# Mutating a minibinder against a DJ-1/PfpI domain protein

The target was a DJ-1/PfpI domain-containing protein from Panagrolaimus.

Target sequence: MSRSCVYLTKIKLQNDRLVTFLKKHDEAGKLLAAICGAPVIFAQNKIGVGGKMTSYPNDKEKIENAGYVYDELDVVVSNNIVTSRAPGTAFEFALKLVEILVGETTSMELAKTLLYVQ

Starting binder sequence: ESSAAAQMAIVIPALLVAARRAADDDDDDEVVVVIKPGGDGYIYFFFKGNGRVRVYYTDSDDMSEEDAEDARANAPDVDEILDQ

The predicted pose of the binder on its target:
């Protein structure tokens, strides 16, 4: 089995550099997504502020106090920002992202494949 | 830590499928997914239009200059991002 197509290297960078990358991605109108505790990084940096957001439940006040409309749906889409709540919502989160990127037909095909492989 | 692993195990394969289906040879990032593995850090997954993924992480704001230079040397696309 070849492993040549799956060489992924984790690169440690300063938080400010990563936030700058994130903000540039947002300014370009590209898709930003975060799940569970990660949506807080958007709130801390006012990314999509004023829009809807969800997160791990413990972070609700932090997100509301930063100026977002908190929504307790499993997956929340607000403009170019998609957020979700927990490992238990990761499946729906991923399928929503696939739907946005390449369409509902592909997302439904993927959902069938993932459920069938269980 | 296991909750972050479960999140990655679901999200990463799905987005790799999406990137392949997009059939785009653009080297620009199409979507960034942020996952928090625990502690103070974050993991950033930048999925490119050509199906490749770039992964960055931090666990603090205290990265030394030496660590930053090592990361730059081992991540060929990072300097291009910084030039923009």
């Amino acid at each position: 089995m070849s492993r040549s197509c799956v060489y992924l290297t984790k690169i440690k960078l300063q938080n400010d550099r990563l936030v700058t990358f994130l903000k540039k991605h947002d300014e370009a109108g590209k898709l930003l997504a975060a799940i569970c505790g990660a949506p807080v990084i958007f709130a801390q940096n006012k990314i999509g502020v004023g829009g809807k957001m969800t997160s791990y439940p413990n972070d609700k006040e932090k997100i509301e106090n930063a100026g977002y409309v908190y929504d307790e749906l499993d997956v929340v889409v607000s403009n170019n920002i998609v957020t979700s709540r927990a490992p238990g919502t990761a499946f729906e989160f991923a399928l929503k992202l696939v739907e946005i990127l390449v369409g509902e037909t592909t997302s439904m095909e993927l959902a069938k494949t993932l459920l069938y492989v269980q | 830590e296991s909750s972050a692993a479960a999140q990655m195990a679901i999200v990463i394969p799905a987005l790799l499928v999406a990137a392949r289906r997009a059939a785009d040879d653009d080297d620009d990032d199409e979507v960034v997914v942020v996952i928090k593995p625990g502690g103070d850090g974050y993991i950033y997954f930048f999925f490119k239009g050509n199906g490749r993924v770039r992964v960055y992480y931090t666990d603090s704001d205290d990265m030394s200059e030496e660590d930053a230079e090592d990361a730059r040397a081992n991540a060929p696309d990072v300097d291009e991002i910084l030039d923009q």

All structures and outcomes described here were predicted by computer, and none was tested experimentally.

## 1. D29P, E30V and D77V

The D29P, E30V and D77V variant was predicted to bind better than the starting design. In the binder's first strand, E30 had only grazed the target, whereas V30 packed against target L101, plausibly because valine suits a leucine neighbour better than a charged side chain does. P29 gave up a backbone hydrogen bond to target K30, and loop position 77 had no lasting contact before or after. All three mutations were carried forward.

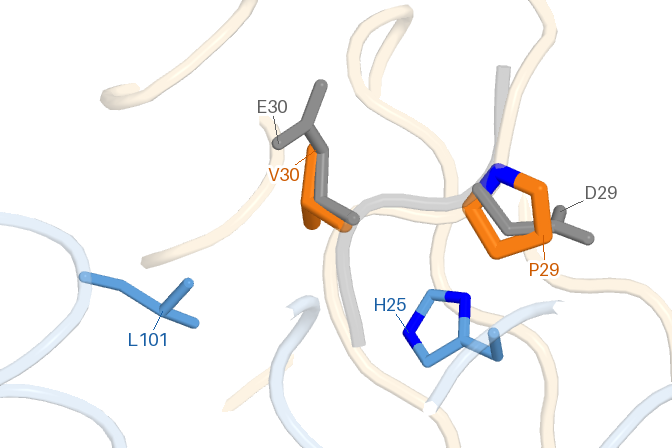
E30V and D29P beside target H25 and L101, with old side chains in gray, new ones in orange and target residues in blue. The close-ups each come from a single predicted structure, whose polar contacts are dashed; the text goes by what most predictions agree on, which may be fewer bonds.

## 2. V34M, F46L and T58N

Introduced into the best design so far, V34M, F46L and T58N were a setback for predicted binding and were dropped. In the first strand, V34 had hydrogen-bonded to the backbone of target A33 and packed against target A38 and F42. Methionine kept only glancing contacts as the binder shifted, suggesting that it was too long for the site. L46 retained target F21 but lost target L18, while N58 still touched target N15.

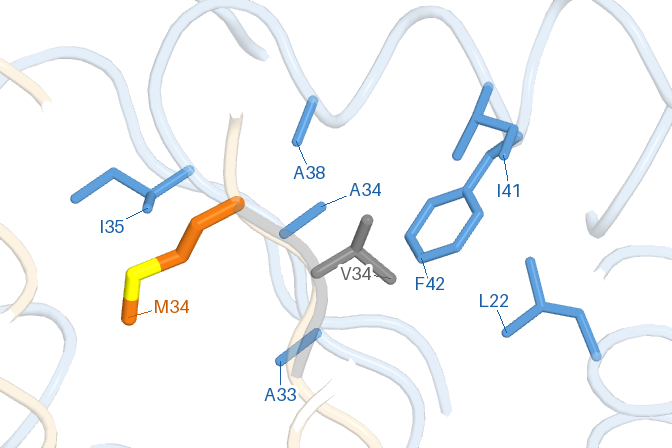
V34M among target A33, I35, A38 and F42.

## 3. V33A, Y42N and P76K

For V33A, Y42N and P76K, the prediction was a large loss in affinity, and none was kept. The variant could not be placed reliably on the target. Binder V33 had rested on target F93, and Y42, in the second strand, on target A38 and I41, so smaller replacements probably removed useful nonpolar surface. P76 had made no stable contact.

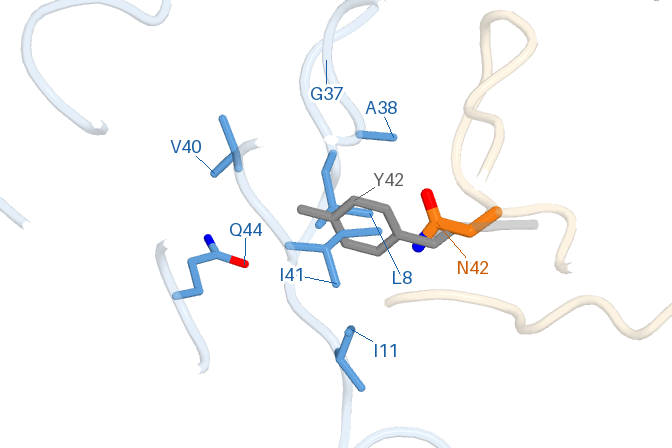
Y42N near target G37, A38, I41 and Q44.

## 4. S3I, Y44F and D59W

According to the structural model, S3I, Y44F and D59W left binding about the same, so the best design so far stood. The binder shifted, I3 settled against target P87, and F44 added target I41 to the tyrosine's contacts with target L18 and L22. W59 still touched target K12 but could not form the aspartate's salt bridge. Gains and losses may have cancelled, or each may have mattered little.

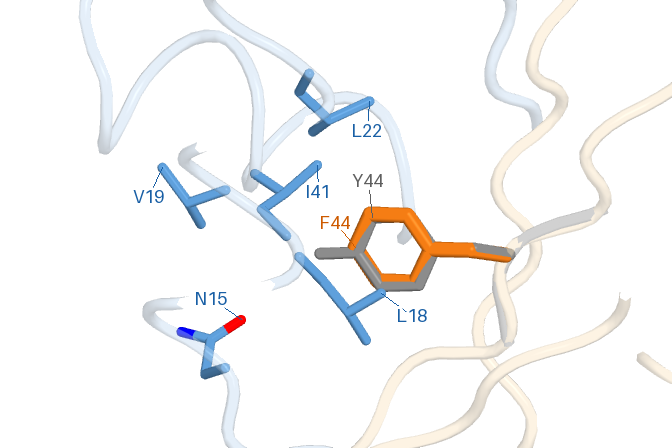
Y44F with target N15, L18, L22 and I41.

## 5. A18I, F46M and R72Q

The model suggested that A18I, F46M and R72Q left affinity far lower than before, with no dependable binding arrangement, and they were discarded. A18, in the binder's first helix, had fitted against target V98 and L101, where a branched isoleucine may have lacked room. F46M also removed an aromatic ring from target L18 and F21, offering a second explanation. R72 had not steadily engaged the target.

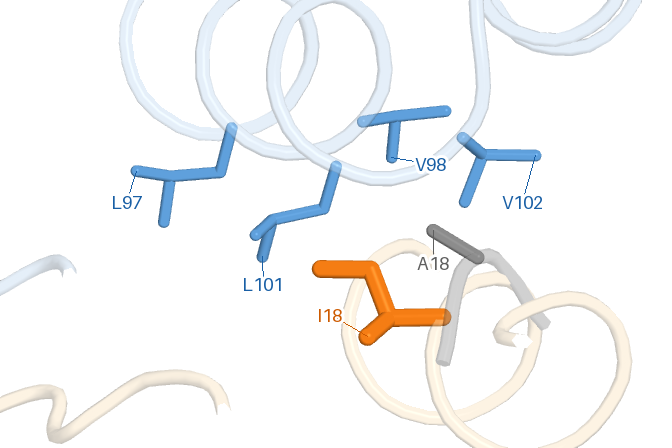
A18I facing target L97, V98, L101 and V102.

## 6. V31K, I35V and Y44K

The V31K, I35V and Y44K variant was predicted to bind far worse and was set aside. Its position on the target was uncertain, leaving only the old contacts as evidence. Binder V31 had lain against target L31, and Y44 against target L18 and L22. Burying charged lysines among these leucines would probably be costly. Binder I35 had only brushed the target.

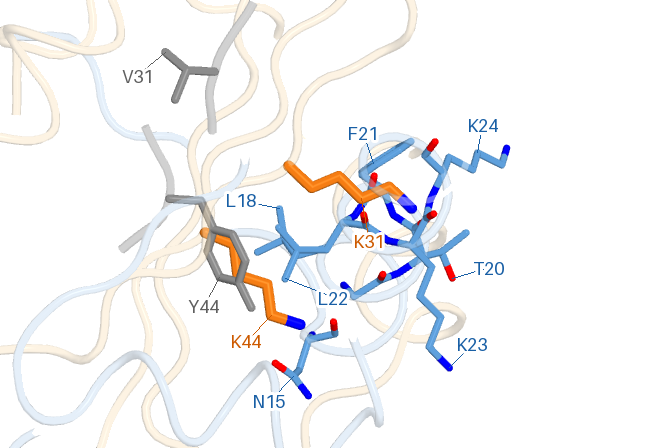
V31K and Y44K, overlaid on the earlier design's pose, with target L18, F21 and L22.

## 7. I10H, P29A and V32E

Introduced together, I10H, P29A and V32E were a severe setback for modelled binding, gave no reliable complex, and were not retained. V32 had packed against target L22, H25 and L32 while its backbone paired with target L31 and A33. I10 had covered target A90 and F91. Polar replacements probably suited neither of these largely hydrophobic patches. P29 had made only light contact.

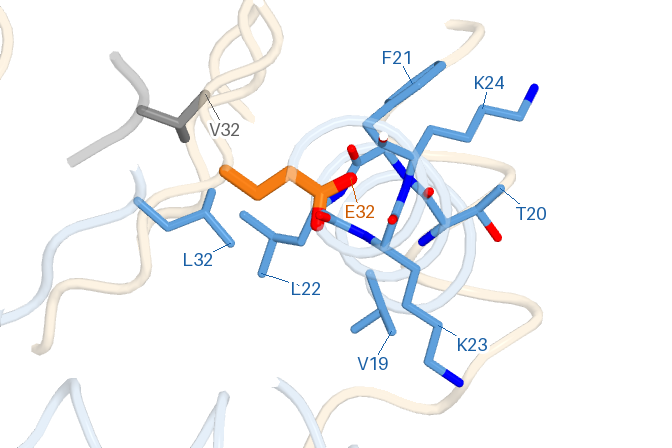
V32E, overlaid on the earlier design's pose, with target F21, L22 and L32.

## 8. I12L, V33I and Y57L

The computed result for I12L, V33I and Y57L was a large loss in affinity, with no trustworthy placement, so the variant was dropped. Y57, in the third strand, had lain along target K10, I11 and K12, with backbone hydrogen bonds to target I11 and L13. Leucine may have supported that pairing less well. Alternatively, I33 may have crowded target F93. Binder I12 had scarcely reached the target.

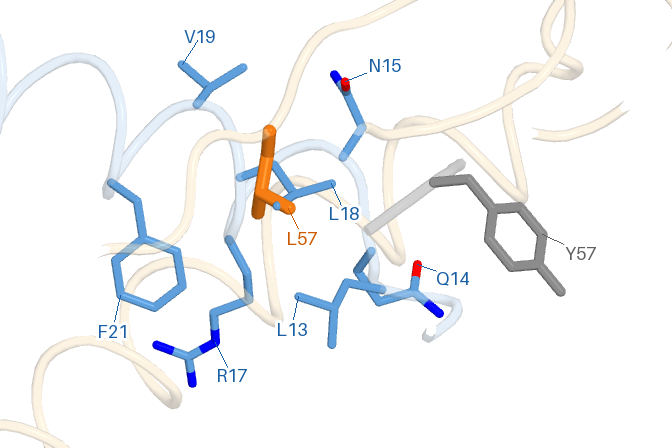
Y57L, overlaid on the earlier design's pose, with target L13, N15 and L18.

## 9. A9W, V34L and R72Y

According to the model, A9W, V34L and R72Y greatly decreased binding, leaving no well-defined complex, and they were rejected. Like methionine earlier, leucine may have been too large for the site of V34 against target A38 and F42. Neither A9 nor R72 had held a steady target contact, although aromatic replacements in these helices could have disturbed the binder's own fold.

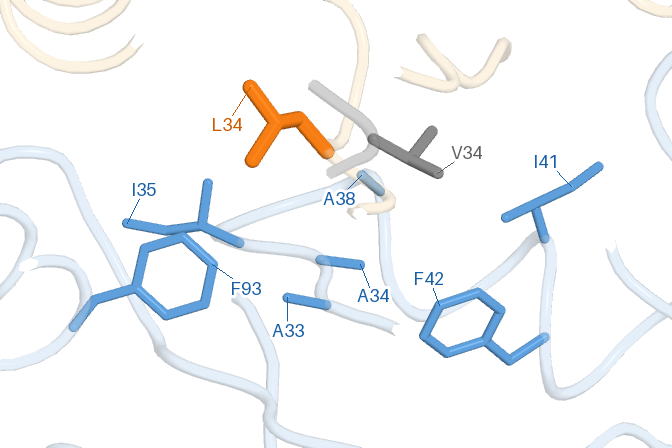
V34L, overlaid on the earlier design's pose, with target A33, A38 and F42.

## 10. V30F, I35Y and F46M

The model suggested that V30F, I35Y and F46M left affinity much lower, and none was adopted. No convincing bound arrangement emerged. The first strand had acquired bulky rings where V30 met target L101 and where binder I35 skimmed target I35 and A38, so crowding was plausible. Loss of the F46 ring from target L18 and F21 could also have contributed.

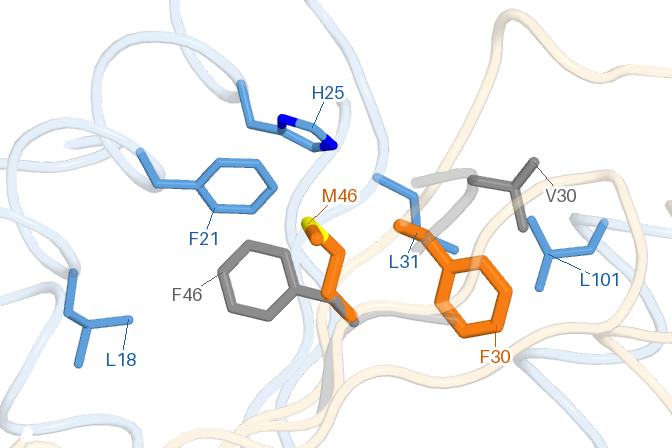
V30F and F46M with target L18, F21, L31 and L101.

## 11. V30I, G38P and Y56I

The V30I, G38P and Y56I variant was predicted to bind far better and became the best design so far. I30 stayed against target L101, and I56 kept target L18 while releasing target I11 and L13. The binder shifted, bringing P29 onto target H25, separating V55 from target K10 and I11, and breaking the salt bridge from D59 to target K12.

These contact changes, mostly losses, did not explain the gain. Isoleucines may have favored the binder's strands, and P38, which had no lasting target contact, may have stiffened its loop. No single mutation could be credited.

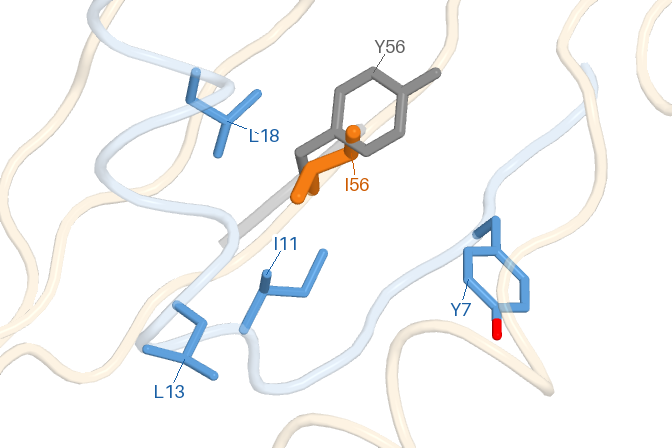
Y56I beside target Y7, I11, L13 and L18.

## 12. I30V, K36Q and T58I

Introduced into this new binder, I30V, K36Q and T58I were a major setback for predicted binding and were abandoned. V30 still met target L101, and I58 packed against target L13 and L18, where threonine had made little contact. However, Q36 kept target G37 without target A38, and P29 lost its packing on target H25. These modest changes did not readily account for so large a decline.

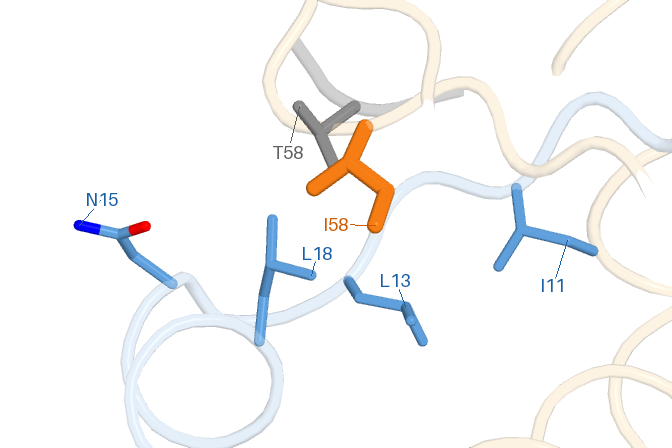
T58I near target I11, L13, N15 and L18.

## 13. I10M, K36V and N74M

For I10M, K36V and N74M, the expected result was a large loss in affinity, and the best design so far was unchanged. The variant had no credible position on the target. Flexible methionine may have fitted target A90 and F91 less well than I10, and valine may have been too short to reach target G37 and A38 as K36 had. N74 had only grazed target Y7.

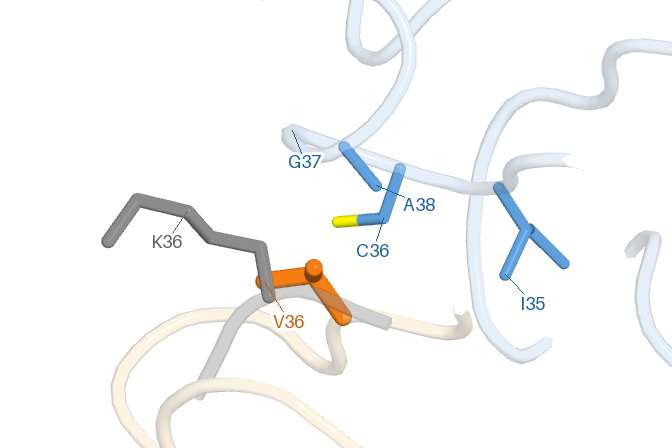
K36V alongside target I35, C36, G37 and A38.

## 14. V32Y, Y57N and D59S

According to the structural model, V32Y, Y57N and D59S decreased binding, so they were not kept. The binder shifted, but Y32 preserved the valine's contacts and added target F21, while P29 lost its packing on target F21 and H25. Y57 had by now been resting on target L8 and K10 and pairing with the backbone of target T9 and I11. N57 lost all of this, a likely contributor to the decline. Position 59 remained peripheral.

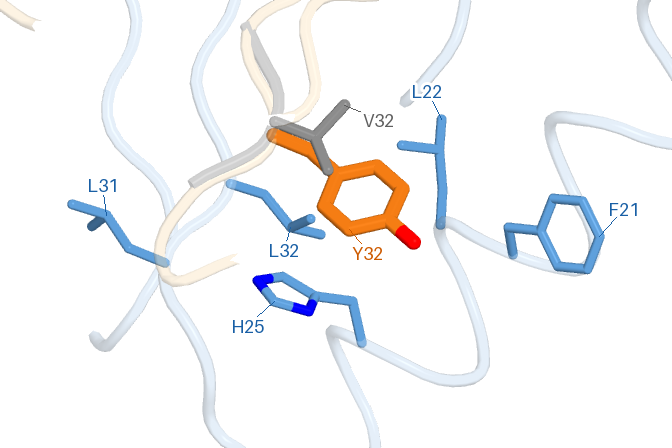
V32Y among target F21, L22, H25 and L32.

## 15. V34Q, Y57Q and A75S

The model suggested that V34Q, Y57Q and A75S left affinity lower than before, and they were discarded. Q34 kept the backbone hydrogen bonds to target A33 and I35 and the contact with target F42, but traded target A38 for target L22. Q57 lost the tyrosine's packing and backbone pairing, again suggesting that the ring helped hold the third strand in place. Position 75 had no stable contact in either form.

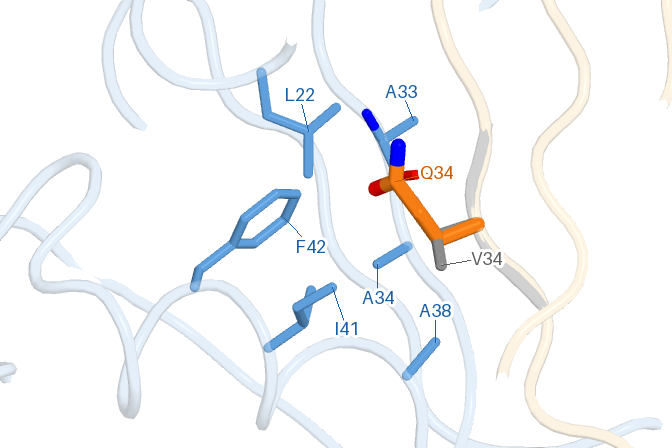
V34Q with target L22, A33, A38 and F42.

## 16. Q7F, T58Y and M63F

The Q7F, T58Y and M63F variant was predicted to bind far worse and was dropped. Q7 had packed against target I35 and P87, and loop residue M63 against target K10, but neither phenylalanine held a steady contact. Rigid rings perhaps could not follow the paths of these flexible side chains, and the packing of Y58 against target N15 apparently did not compensate.

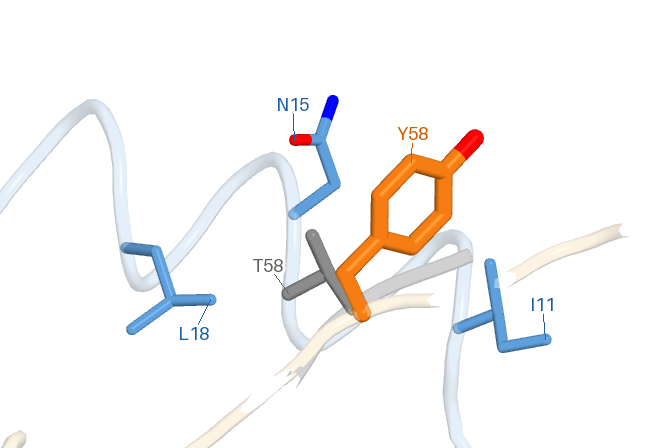
T58Y beside target I11, N15 and L18.

## The final design and what the target favors

The best design overall was variant 11, which was predicted to bind far better than the start, with a confidently modelled interface. It carried D29P, E30I, G38P, Y56I and D77V.

Final binder sequence: ESSAAAQMAIVIPALLVAARRAADDDDDPIVVVVIKPPGDGYIYFFFKGNGRVRVIYTDSDDMSEEDAEDARANAPVVDEILDQ

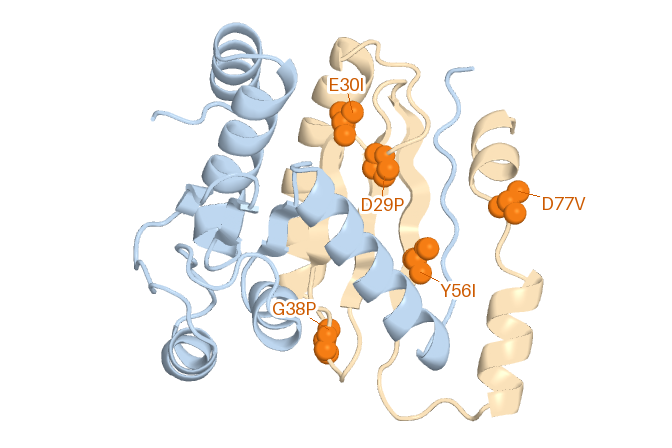
The whole final complex, with the target in pale blue, the binder in pale orange and side chains that differ from the start as orange spheres.

Because mutations came in groups, preferences at single positions remained inferences. The predictions favored a first strand of compact, branched hydrophobic residues, I30 through V34, paired with the backbone of target L31, A33 and I35. On the binder's first helix, I10, V11, L15 and a small A18 covered the nonpolar surface from target A90 to L101, flanked by Q7 and a salt bridge from R21 to target E109. Aromatic residues at binder positions 42, 44 and 46, together with I56, suited target L18, F21, L22, A38 and I41. Binder Y57 appeared to secure the third strand, and the long, flexible K36 and M63 supplied contacts from loops.

The predictions argued against charge at binder positions 31, 32 and 44, larger side chains at 18 and 34, and removal of the rings at 42, 46 and 57. They favored hydrophobic side chains sized to their sites over added bulk alone.